Biochemist: The target is small ribosomal subunit protein uS15: MSLSFNTKAKIIADFGRNNYDSGSTAVQIALLTAQINHLQDHFAVHKKDHHSRRGLLRIVSQRRKLLVYFKNKDLASYTDLIERLNLRR

The starting minibinder is: SEEEEKLREAMGLVRFAVARGDEAARANGISDLEEAYARFAALAYATMDGREREIFKRAVREVFSDKPEFGEKLIEKVEIYAEEIEND

The predicted pose of the binder on its target:
């Protein structure tokens, strides 16, 4: 199940304000976070969907890679992003 | 209708990607606007299924109906960049 066009647009609007590289990275992390939350809600109801579970694990791993990259590239924007997305634990 | 509502939403997404691409181009001295727009749009495109991608491409053509050559070039770059995102 995919995020709506309106949700994708809002994420680009809200997170794509920085420079080119930092802005696109922030948008990628925000889109992945929204998708993770969406899939977690899906699993609360449809616990036997093993294909979607493997997709979730891949997306979580991808977000972790981008978070490491973003932190190393632009620590200030990274700190702001993790607060906005509630990723601090 | 749901199809028309989704098309209008997708057109909004295209406009936001253009707006962010314009802002990034000005901030970073980027002269290739097609690349800037495509890079932001590809972020969303990479999350779309086949039906959503068809609606998105129609939305690009509607937004750039006055510049159809630019719209088609944008679609081509979006597809290329979305594959890069998917393949890591």
């Amino acid at each position: 199940m995919s995020l709506s066009f309106n949700t994708k647009a809002k994420i680009i609007a809200d997170f794509g304000r920085n420079n080119y590289d930092s802005g696109s990275t922030a948008v990628q992390i925000a889109l992945l976070t929204a998708q993770i939350n969406h899939l977690q809600d899906h699993f609360a109801v449809h616990k036997k969907d093993h294909h979607s579970r493997r997709g979730l694990l891949r997306i979580v791993s991808q977000r972790r890679k981008l978070l490491v990259y973003f932190k190393n590239k632009d620590l200030a924007s990274y700190t702001d992003l993790i607060e906005r997305l509630n990723l601090r634990r | 209708s749901e199809e028309e509502e989704k098309l209008r939403e997708a057109m909004g997404l295209v406009r936001f990607a253009v707006a962010r691409g314009d802002e990034a181009a000005r901030a970073n001295g980027i002269s290739d606007l097609e690349e800037a727009y495509a890079r932001f749009a590809a972020l969303a495109y990479a999350t779309m299924d086949g039906r959503e991608r068809e609606i998105f491409k129609r939305a690009v053509r509607e937004v750039f109906s006055d510049k159809p050559e630019f719209g088609e070039k944008l679609i081509e770059k979006v597809e290329i960049y979305a594959e890069e995102i998917e393949n890591d």

All structures and binding outcomes here come from computed predictions rather than measurements.

How does I30Q/L43I fare? Binder I30 rests on target Y20, and L43 on target S24, V27 and Q28.

Structural biologist: The calculation has no real preference, so the start remains our reference. I43 keeps the same partners, suggesting that either aliphatic side chain fits. Q30 loses its contact, as does binder N28, and binder R39 loses its hydrogen bond to target Y20, apparently at little cost.

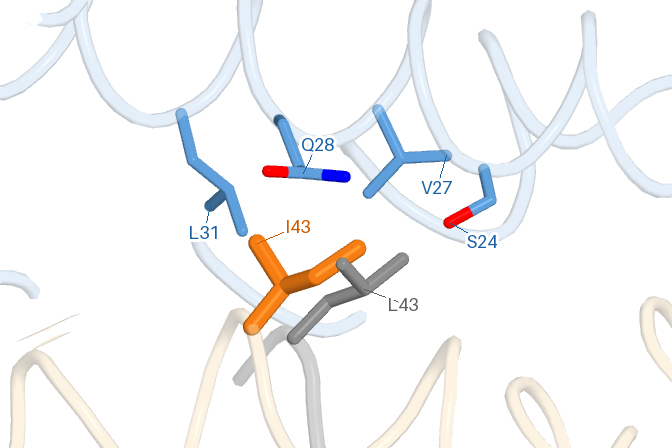
L43I beside target S24, V27, Q28 and L31, with the old side chain gray, the new one orange and target residues blue. Dashes in these pictures mark polar contacts in a single prediction; the discussion ignores those that don't recur across predictions.

Biochemist: What about R20F/T47R? Binder R20 hydrogen-bonds to the backbone of target I12 and A13, and T47 to target S2 and K8.

Structural biologist: That variant is strongly disfavored by the calculation, and no reliable binding arrangement emerges. Phenylalanine cannot supply arginine's hydrogen bonds, and R47 may repel target K8, but either edit could be responsible.

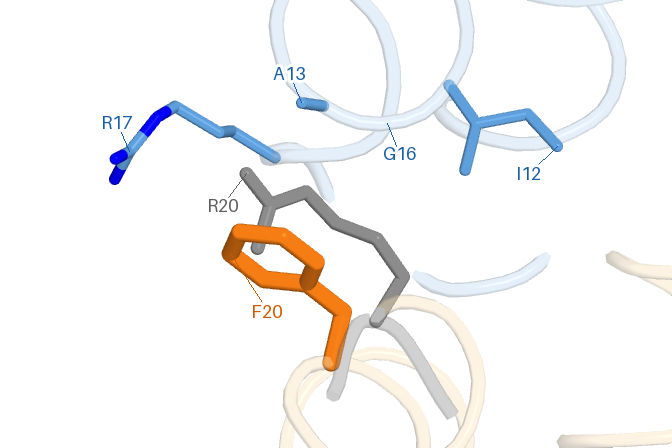
R20F overlaid on the reference pose, near target I12, A13, G16 and R17.

Biochemist: And R20L/L43Q, changing that arginine and the leucine against target S24, V27 and Q28?

Structural biologist: It is disfavored, with the binder's placement uncertain. Losing arginine's hydrogen bonds may matter again, as may putting a polar amide against target V27.

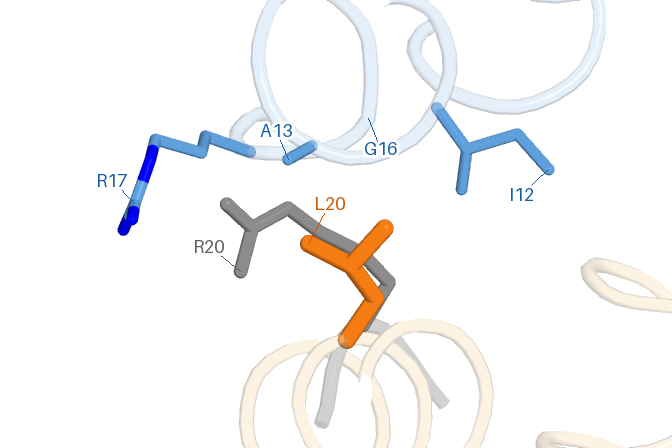
R20L with target I12, A13, G16 and R17.

Biochemist: Binder M48 sits in a loop against target F5. What does M48D do?

Structural biologist: The calculation heavily disfavors it and cannot place the binder with confidence. A short, charged aspartate is probably a poor substitute for methionine's flexible, nonpolar cover over the aromatic ring.

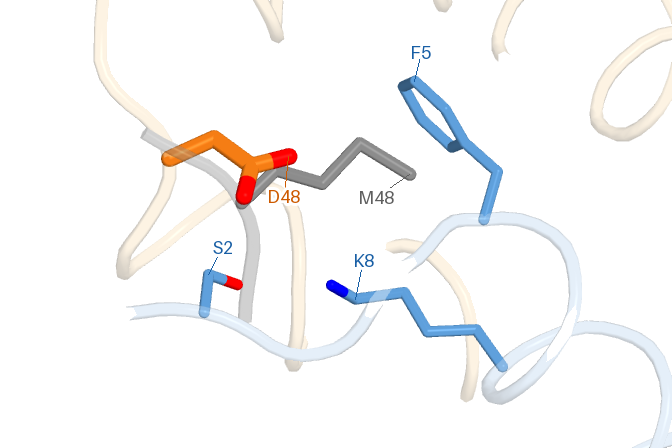
M48D overlaid on the reference pose, near target S2, F5 and K8.

Biochemist: In the binder's first helix, L13 lies against target K8 and A9, while A17 grazes target I12. How about L13W/A17F?

Structural biologist: This pair is strongly disfavored too. There is no dependable structure to inspect, but two larger aromatic side chains could keep the helices from approaching closely.

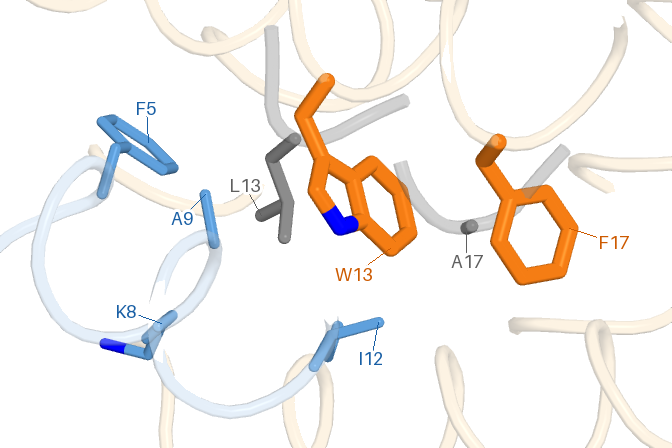
L13W/A17F overlaid on the reference pose, with target F5, K8, A9 and I12.

Biochemist: Binder E9 touches target F5 and N6 and hydrogen-bonds to the latter. What happens with E9Y?

Structural biologist: It is disfavored by a wide margin, leaving the binding mode unresolved. Tyrosine may be too bulky here or unable to reproduce the polar contact. A nearby phenylalanine does not guarantee useful ring stacking.

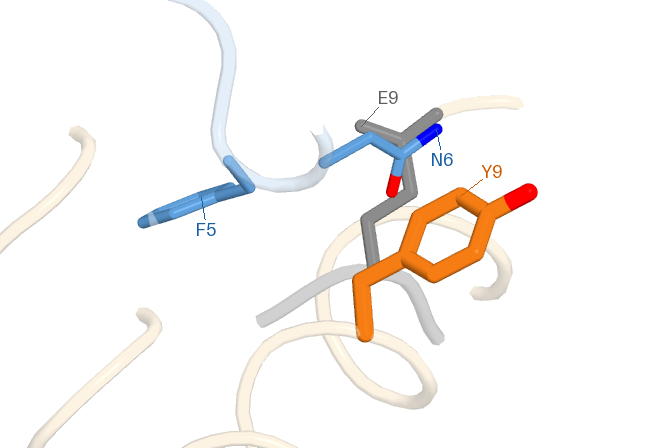
E9Y beside target F5 and N6.

Biochemist: Take A10L/E23K. Binder A10 sits against target F5, and E23 just brushes target R17.

Structural biologist: The calculation disfavors the combination and gives no trustworthy pose. Leucine might crowd the target's ring, and lysine might repel its arginine. The two effects cannot be separated here.

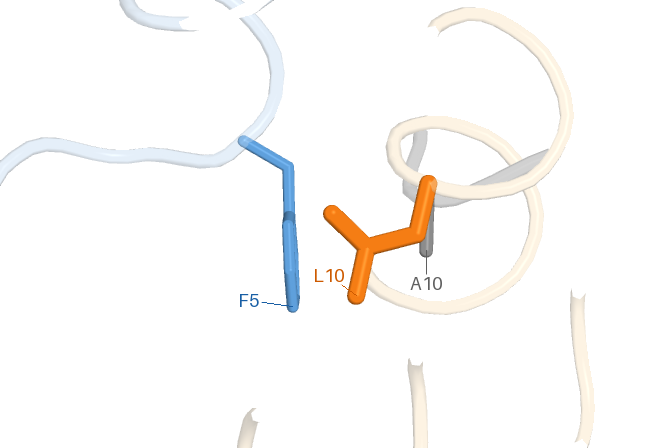
A10L overlaid on the reference pose, beside target F5.

Biochemist: What of N28Y, where the binder's first helix meets target N19?

Structural biologist: It is disfavored, and the docking becomes uncertain. A large ring may fit poorly beside that part of the target, though there are no reliable contacts to confirm it.

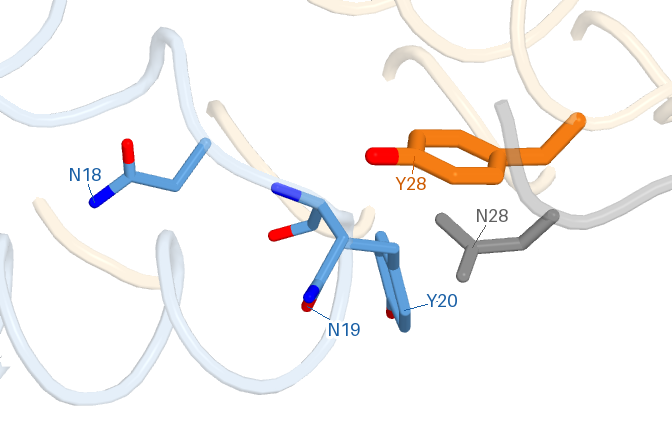
N28Y with target N18, N19 and Y20.

Biochemist: Binder F16, also in the first helix, contacts target A9 and A13. How does F16V compare?

Structural biologist: F16V is strongly favored by the calculation and becomes the reference. Valine keeps both partners and adds target I12, so the smaller side chain probably lets the helices nest better. Farther along, binder A27 meets target N18, and binder N28 trades its contact with target N19 for a hydrogen bond to the N18 backbone. Binder R39 loses its hydrogen bond to target Y20.

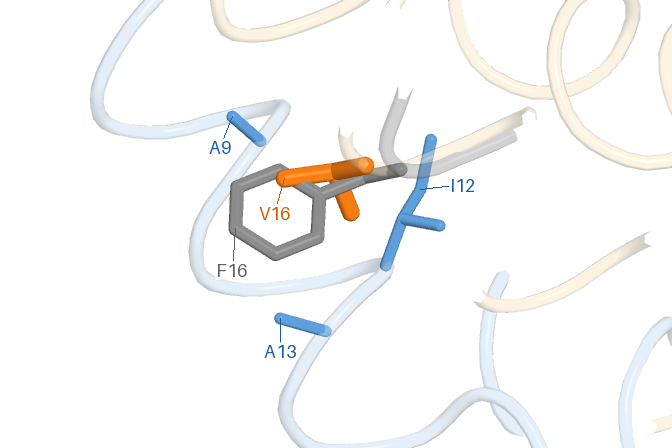
F16V with target A9, I12 and A13.

Biochemist: With V16 in place, what about E9Y/L13W? The old residues touch target F5 and N6, and K8 and A9, respectively.

Structural biologist: That is sharply disfavored, without a credible pose. Both edits appeared in earlier disfavored variants, and V16 does not rescue them together. This stretch seems to have little room for large rings.

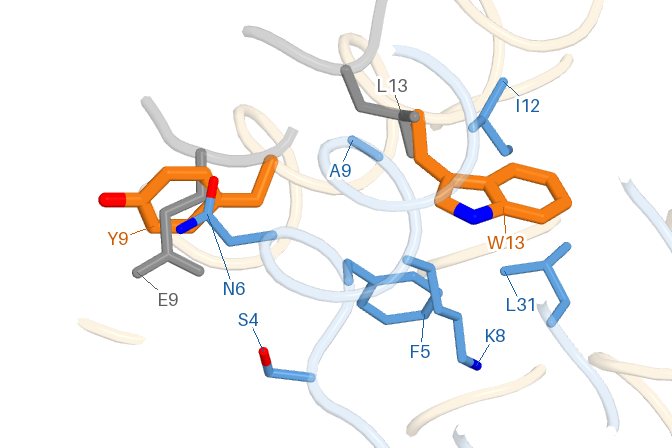
E9Y/L13W near target F5, N6, K8 and A9.

Biochemist: In the binder's second helix, R39 leans on target Y20 and T47 hydrogen-bonds to target K8. What does R39V/T47N give?

Structural biologist: A strongly disfavored variant whose placement is unclear. Valine may not reach the tyrosine, and asparagine may alter the fit around the lysine, but neither edit is tested alone.

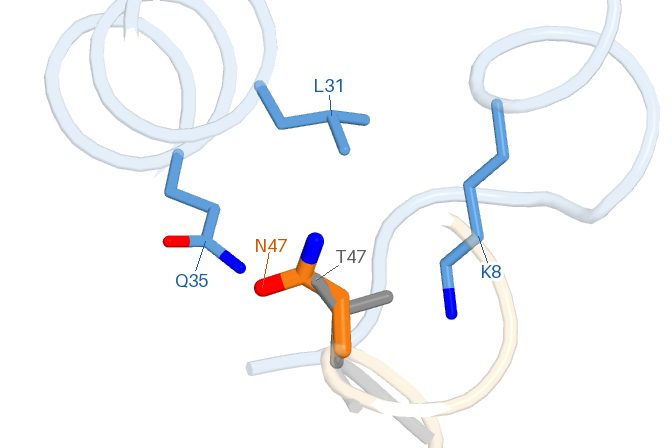
T47N overlaid on the reference pose, near target K8, L31 and Q35.

Biochemist: And E34T/A44L? Binder E34 has no consistent partner, while A44 lies against target K8.

Structural biologist: The calculation disfavors it heavily. T34 still has no steady contact, while L44 touches target K8, I12 and L31, and binder F40 also reaches I12. These added contacts do not explain the result. Leucine might wedge into a space suited to alanine, or threonine might weaken the binder's helix.

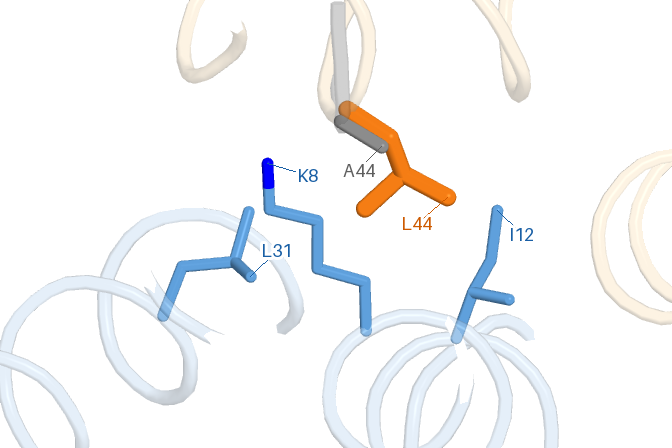
A44L among target K8, I12 and L31.

Biochemist: Binder F40 now rests on target Y20. What happens with F40H?

Structural biologist: It is neither favored nor disfavored, and the reference stays. Histidine hydrogen-bonds to the backbone of target G16, and binder R20 meets target R17, but the contacts with target N18 disappear. The gains and losses may cancel.

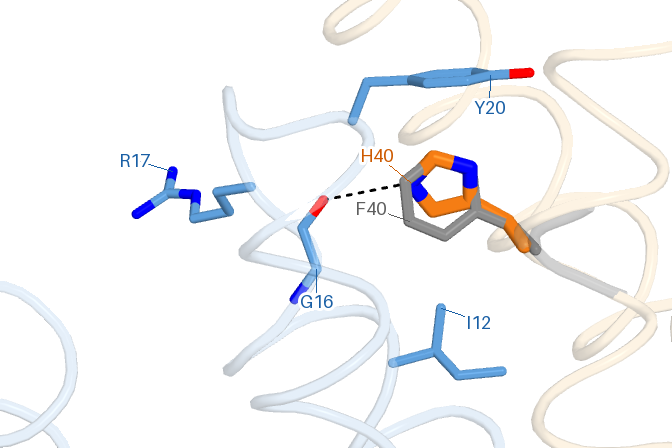
F40H with target I12, G16, R17 and Y20.

Biochemist: How about L43I/T47N? Binder L43 covers target S24, V27 and Q28, and T47 bonds to target K8.

Structural biologist: This one is disfavored by the calculation. I43 retains its partners. N47 keeps the bond to target K8, adds one to the backbone of target L3 and touches L31. However, binder E52 loses its salt bridge to target K8, and the target N18 contacts go. Since L43I was tolerated in another pairing, T47N is the likelier cause, though that is an inference.

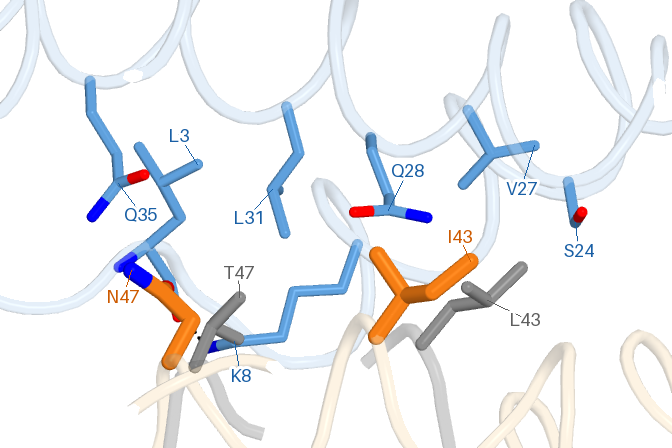
L43I/T47N with target L3, K8, S24, V27, Q28 and L31.

Biochemist: Binder E35 only skims target Y20. Does E35D matter?

Structural biologist: The calculation is essentially indifferent, so the edit is not kept. Aspartate preserves the charge and the marginal contact, which probably explains it. The target N18 contacts vanish again, suggesting they are dispensable.

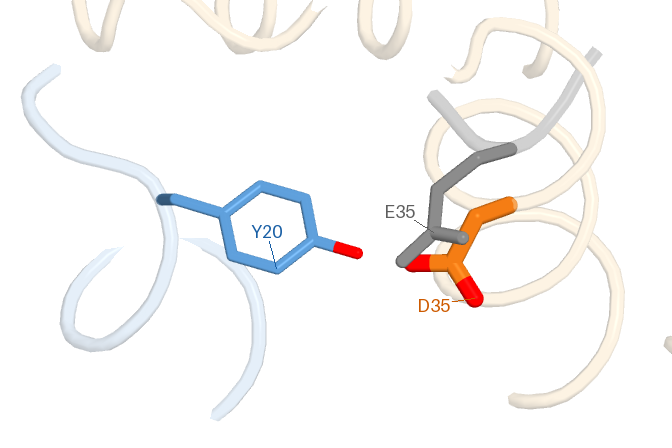
E35D beside target Y20.

Biochemist: What about E52Q/D88Q? E52, in the binder's third helix, touches target F5 and forms that salt bridge with K8. The binder's terminal D88 hardly reaches target K65.

Structural biologist: The pair is favored, and both edits join the reference. Q52 stays against target F5 and hydrogen-bonds to both K8 and the L3 backbone. Q88 bonds to target Q28, and binder E23 gains a salt bridge to target R17, while the N18 contacts drop away. An amide can donate as well as accept hydrogen bonds, which may suit both sites, but neither edit earns the credit alone.

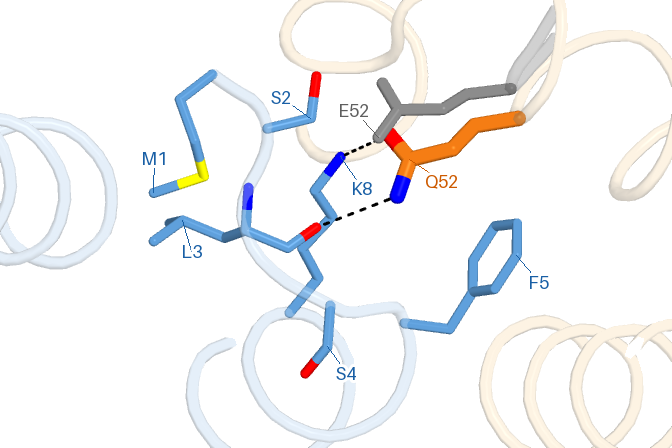
E52Q with target S2, L3, F5 and K8.

Biochemist: Binder F56 makes only glancing contact with target F5. How does F56L do?

Structural biologist: It comes out about level, leaving the reference unchanged. Leucine is just as peripheral, probably the reason so little changes. Binder L13 gains contact with target F5, while Q88 loses its bond to target Q28.

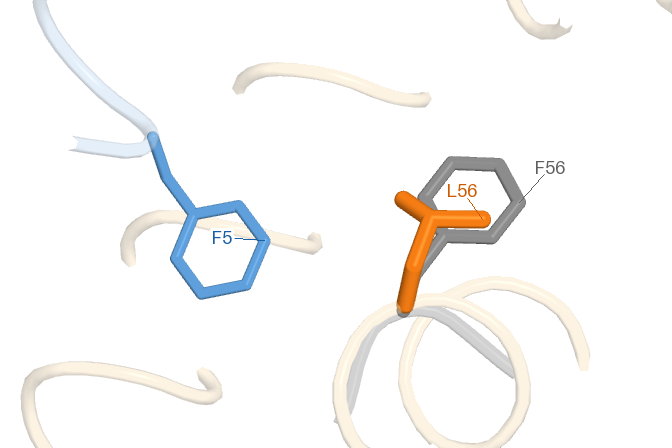
F56L beside target F5.

Biochemist: And E23Y/Q52W? Binder E23 pairs with target R17, and Q52 engages target L3, F5 and K8.

Structural biologist: The calculation strongly disfavors it and finds no convincing pose. Tyrosine cannot form the salt bridge, and tryptophan is unlikely to fit glutamine's hydrogen-bonding arrangement. Either loss could contribute.

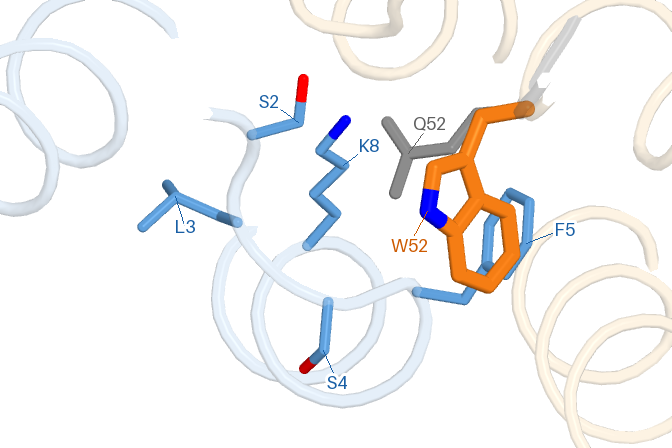
Q52W overlaid on the reference pose, near target L3, F5 and K8.

Biochemist: What does F40V/K67R do? Binder F40 lies on target G16 and Y20, while the binder's loop residue K67 has no lasting target contact.

Structural biologist: It is favored by the calculation and becomes the reference. V40 only grazes target I12, and R67 has no steady partner. Elsewhere, binder I30 meets target Y20 and T47 meets target L31, although E23 loses its salt bridge. Removing the ring may let neighboring residues settle closer, but a contribution from K67R cannot be excluded.

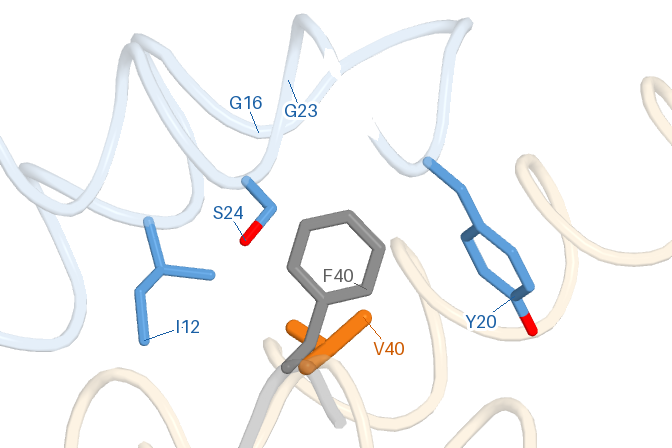
F40V with target I12, G16, Y20, G23 and S24.

Biochemist: Which design ranks best overall?

Structural biologist: The one carrying F16V/F40V/E52Q/K67R/D88Q. It is strongly favored over the start, and its interface is predicted with confidence. Its sequence is: SEEEEKLREAMGLVRVAVARGDEAARANGISDLEEAYARVAALAYATMDGRQREIFKRAVREVFSDRPEFGEKLIEKVEIYAEEIENQ

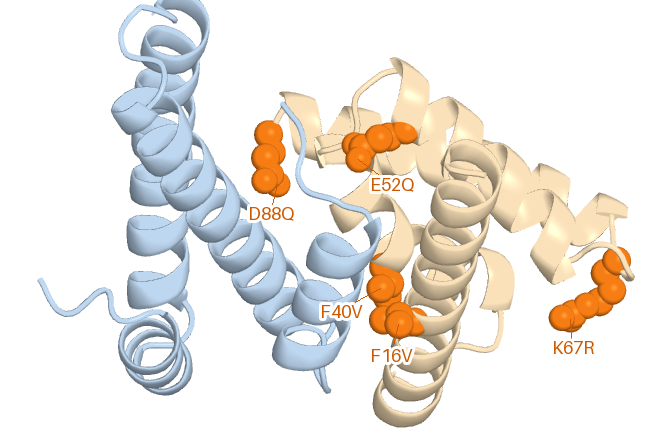
The final complex, with the target pale blue, the binder pale orange and side chains that differ from the start as orange spheres.

Biochemist: So what does this target want from a binder?

Structural biologist: The predictions favor nonpolar cover for target F5, supplied by binder A10, M48 and I55, with E9 alongside. Against target K8, A9, I12 and A13, they favor modest aliphatic side chains: leucine at binder position 13 and, most clearly, valine at 16. Binder position 43 appears to accept leucine or isoleucine against target S24, V27 and Q28.

Around that packing, the favored design places hydrogen bonds: binder R20 to the target A13 backbone, T47 and Q52 to target K8, Q52 to the target L3 backbone, and Q88 to target Q28. Binder position 40 does not need a ring, and conservative edits at 35 and 56 make little difference.

The predictions argue against aspartate at binder position 48 and tyrosine at 9 or 28. With less certainty, because those edits came in pairs, they also discourage replacing R20 or T47 and adding bulk at 10, 13, 17, 44 or 52. On this surface, a close fit appears to count for more than a large side chain.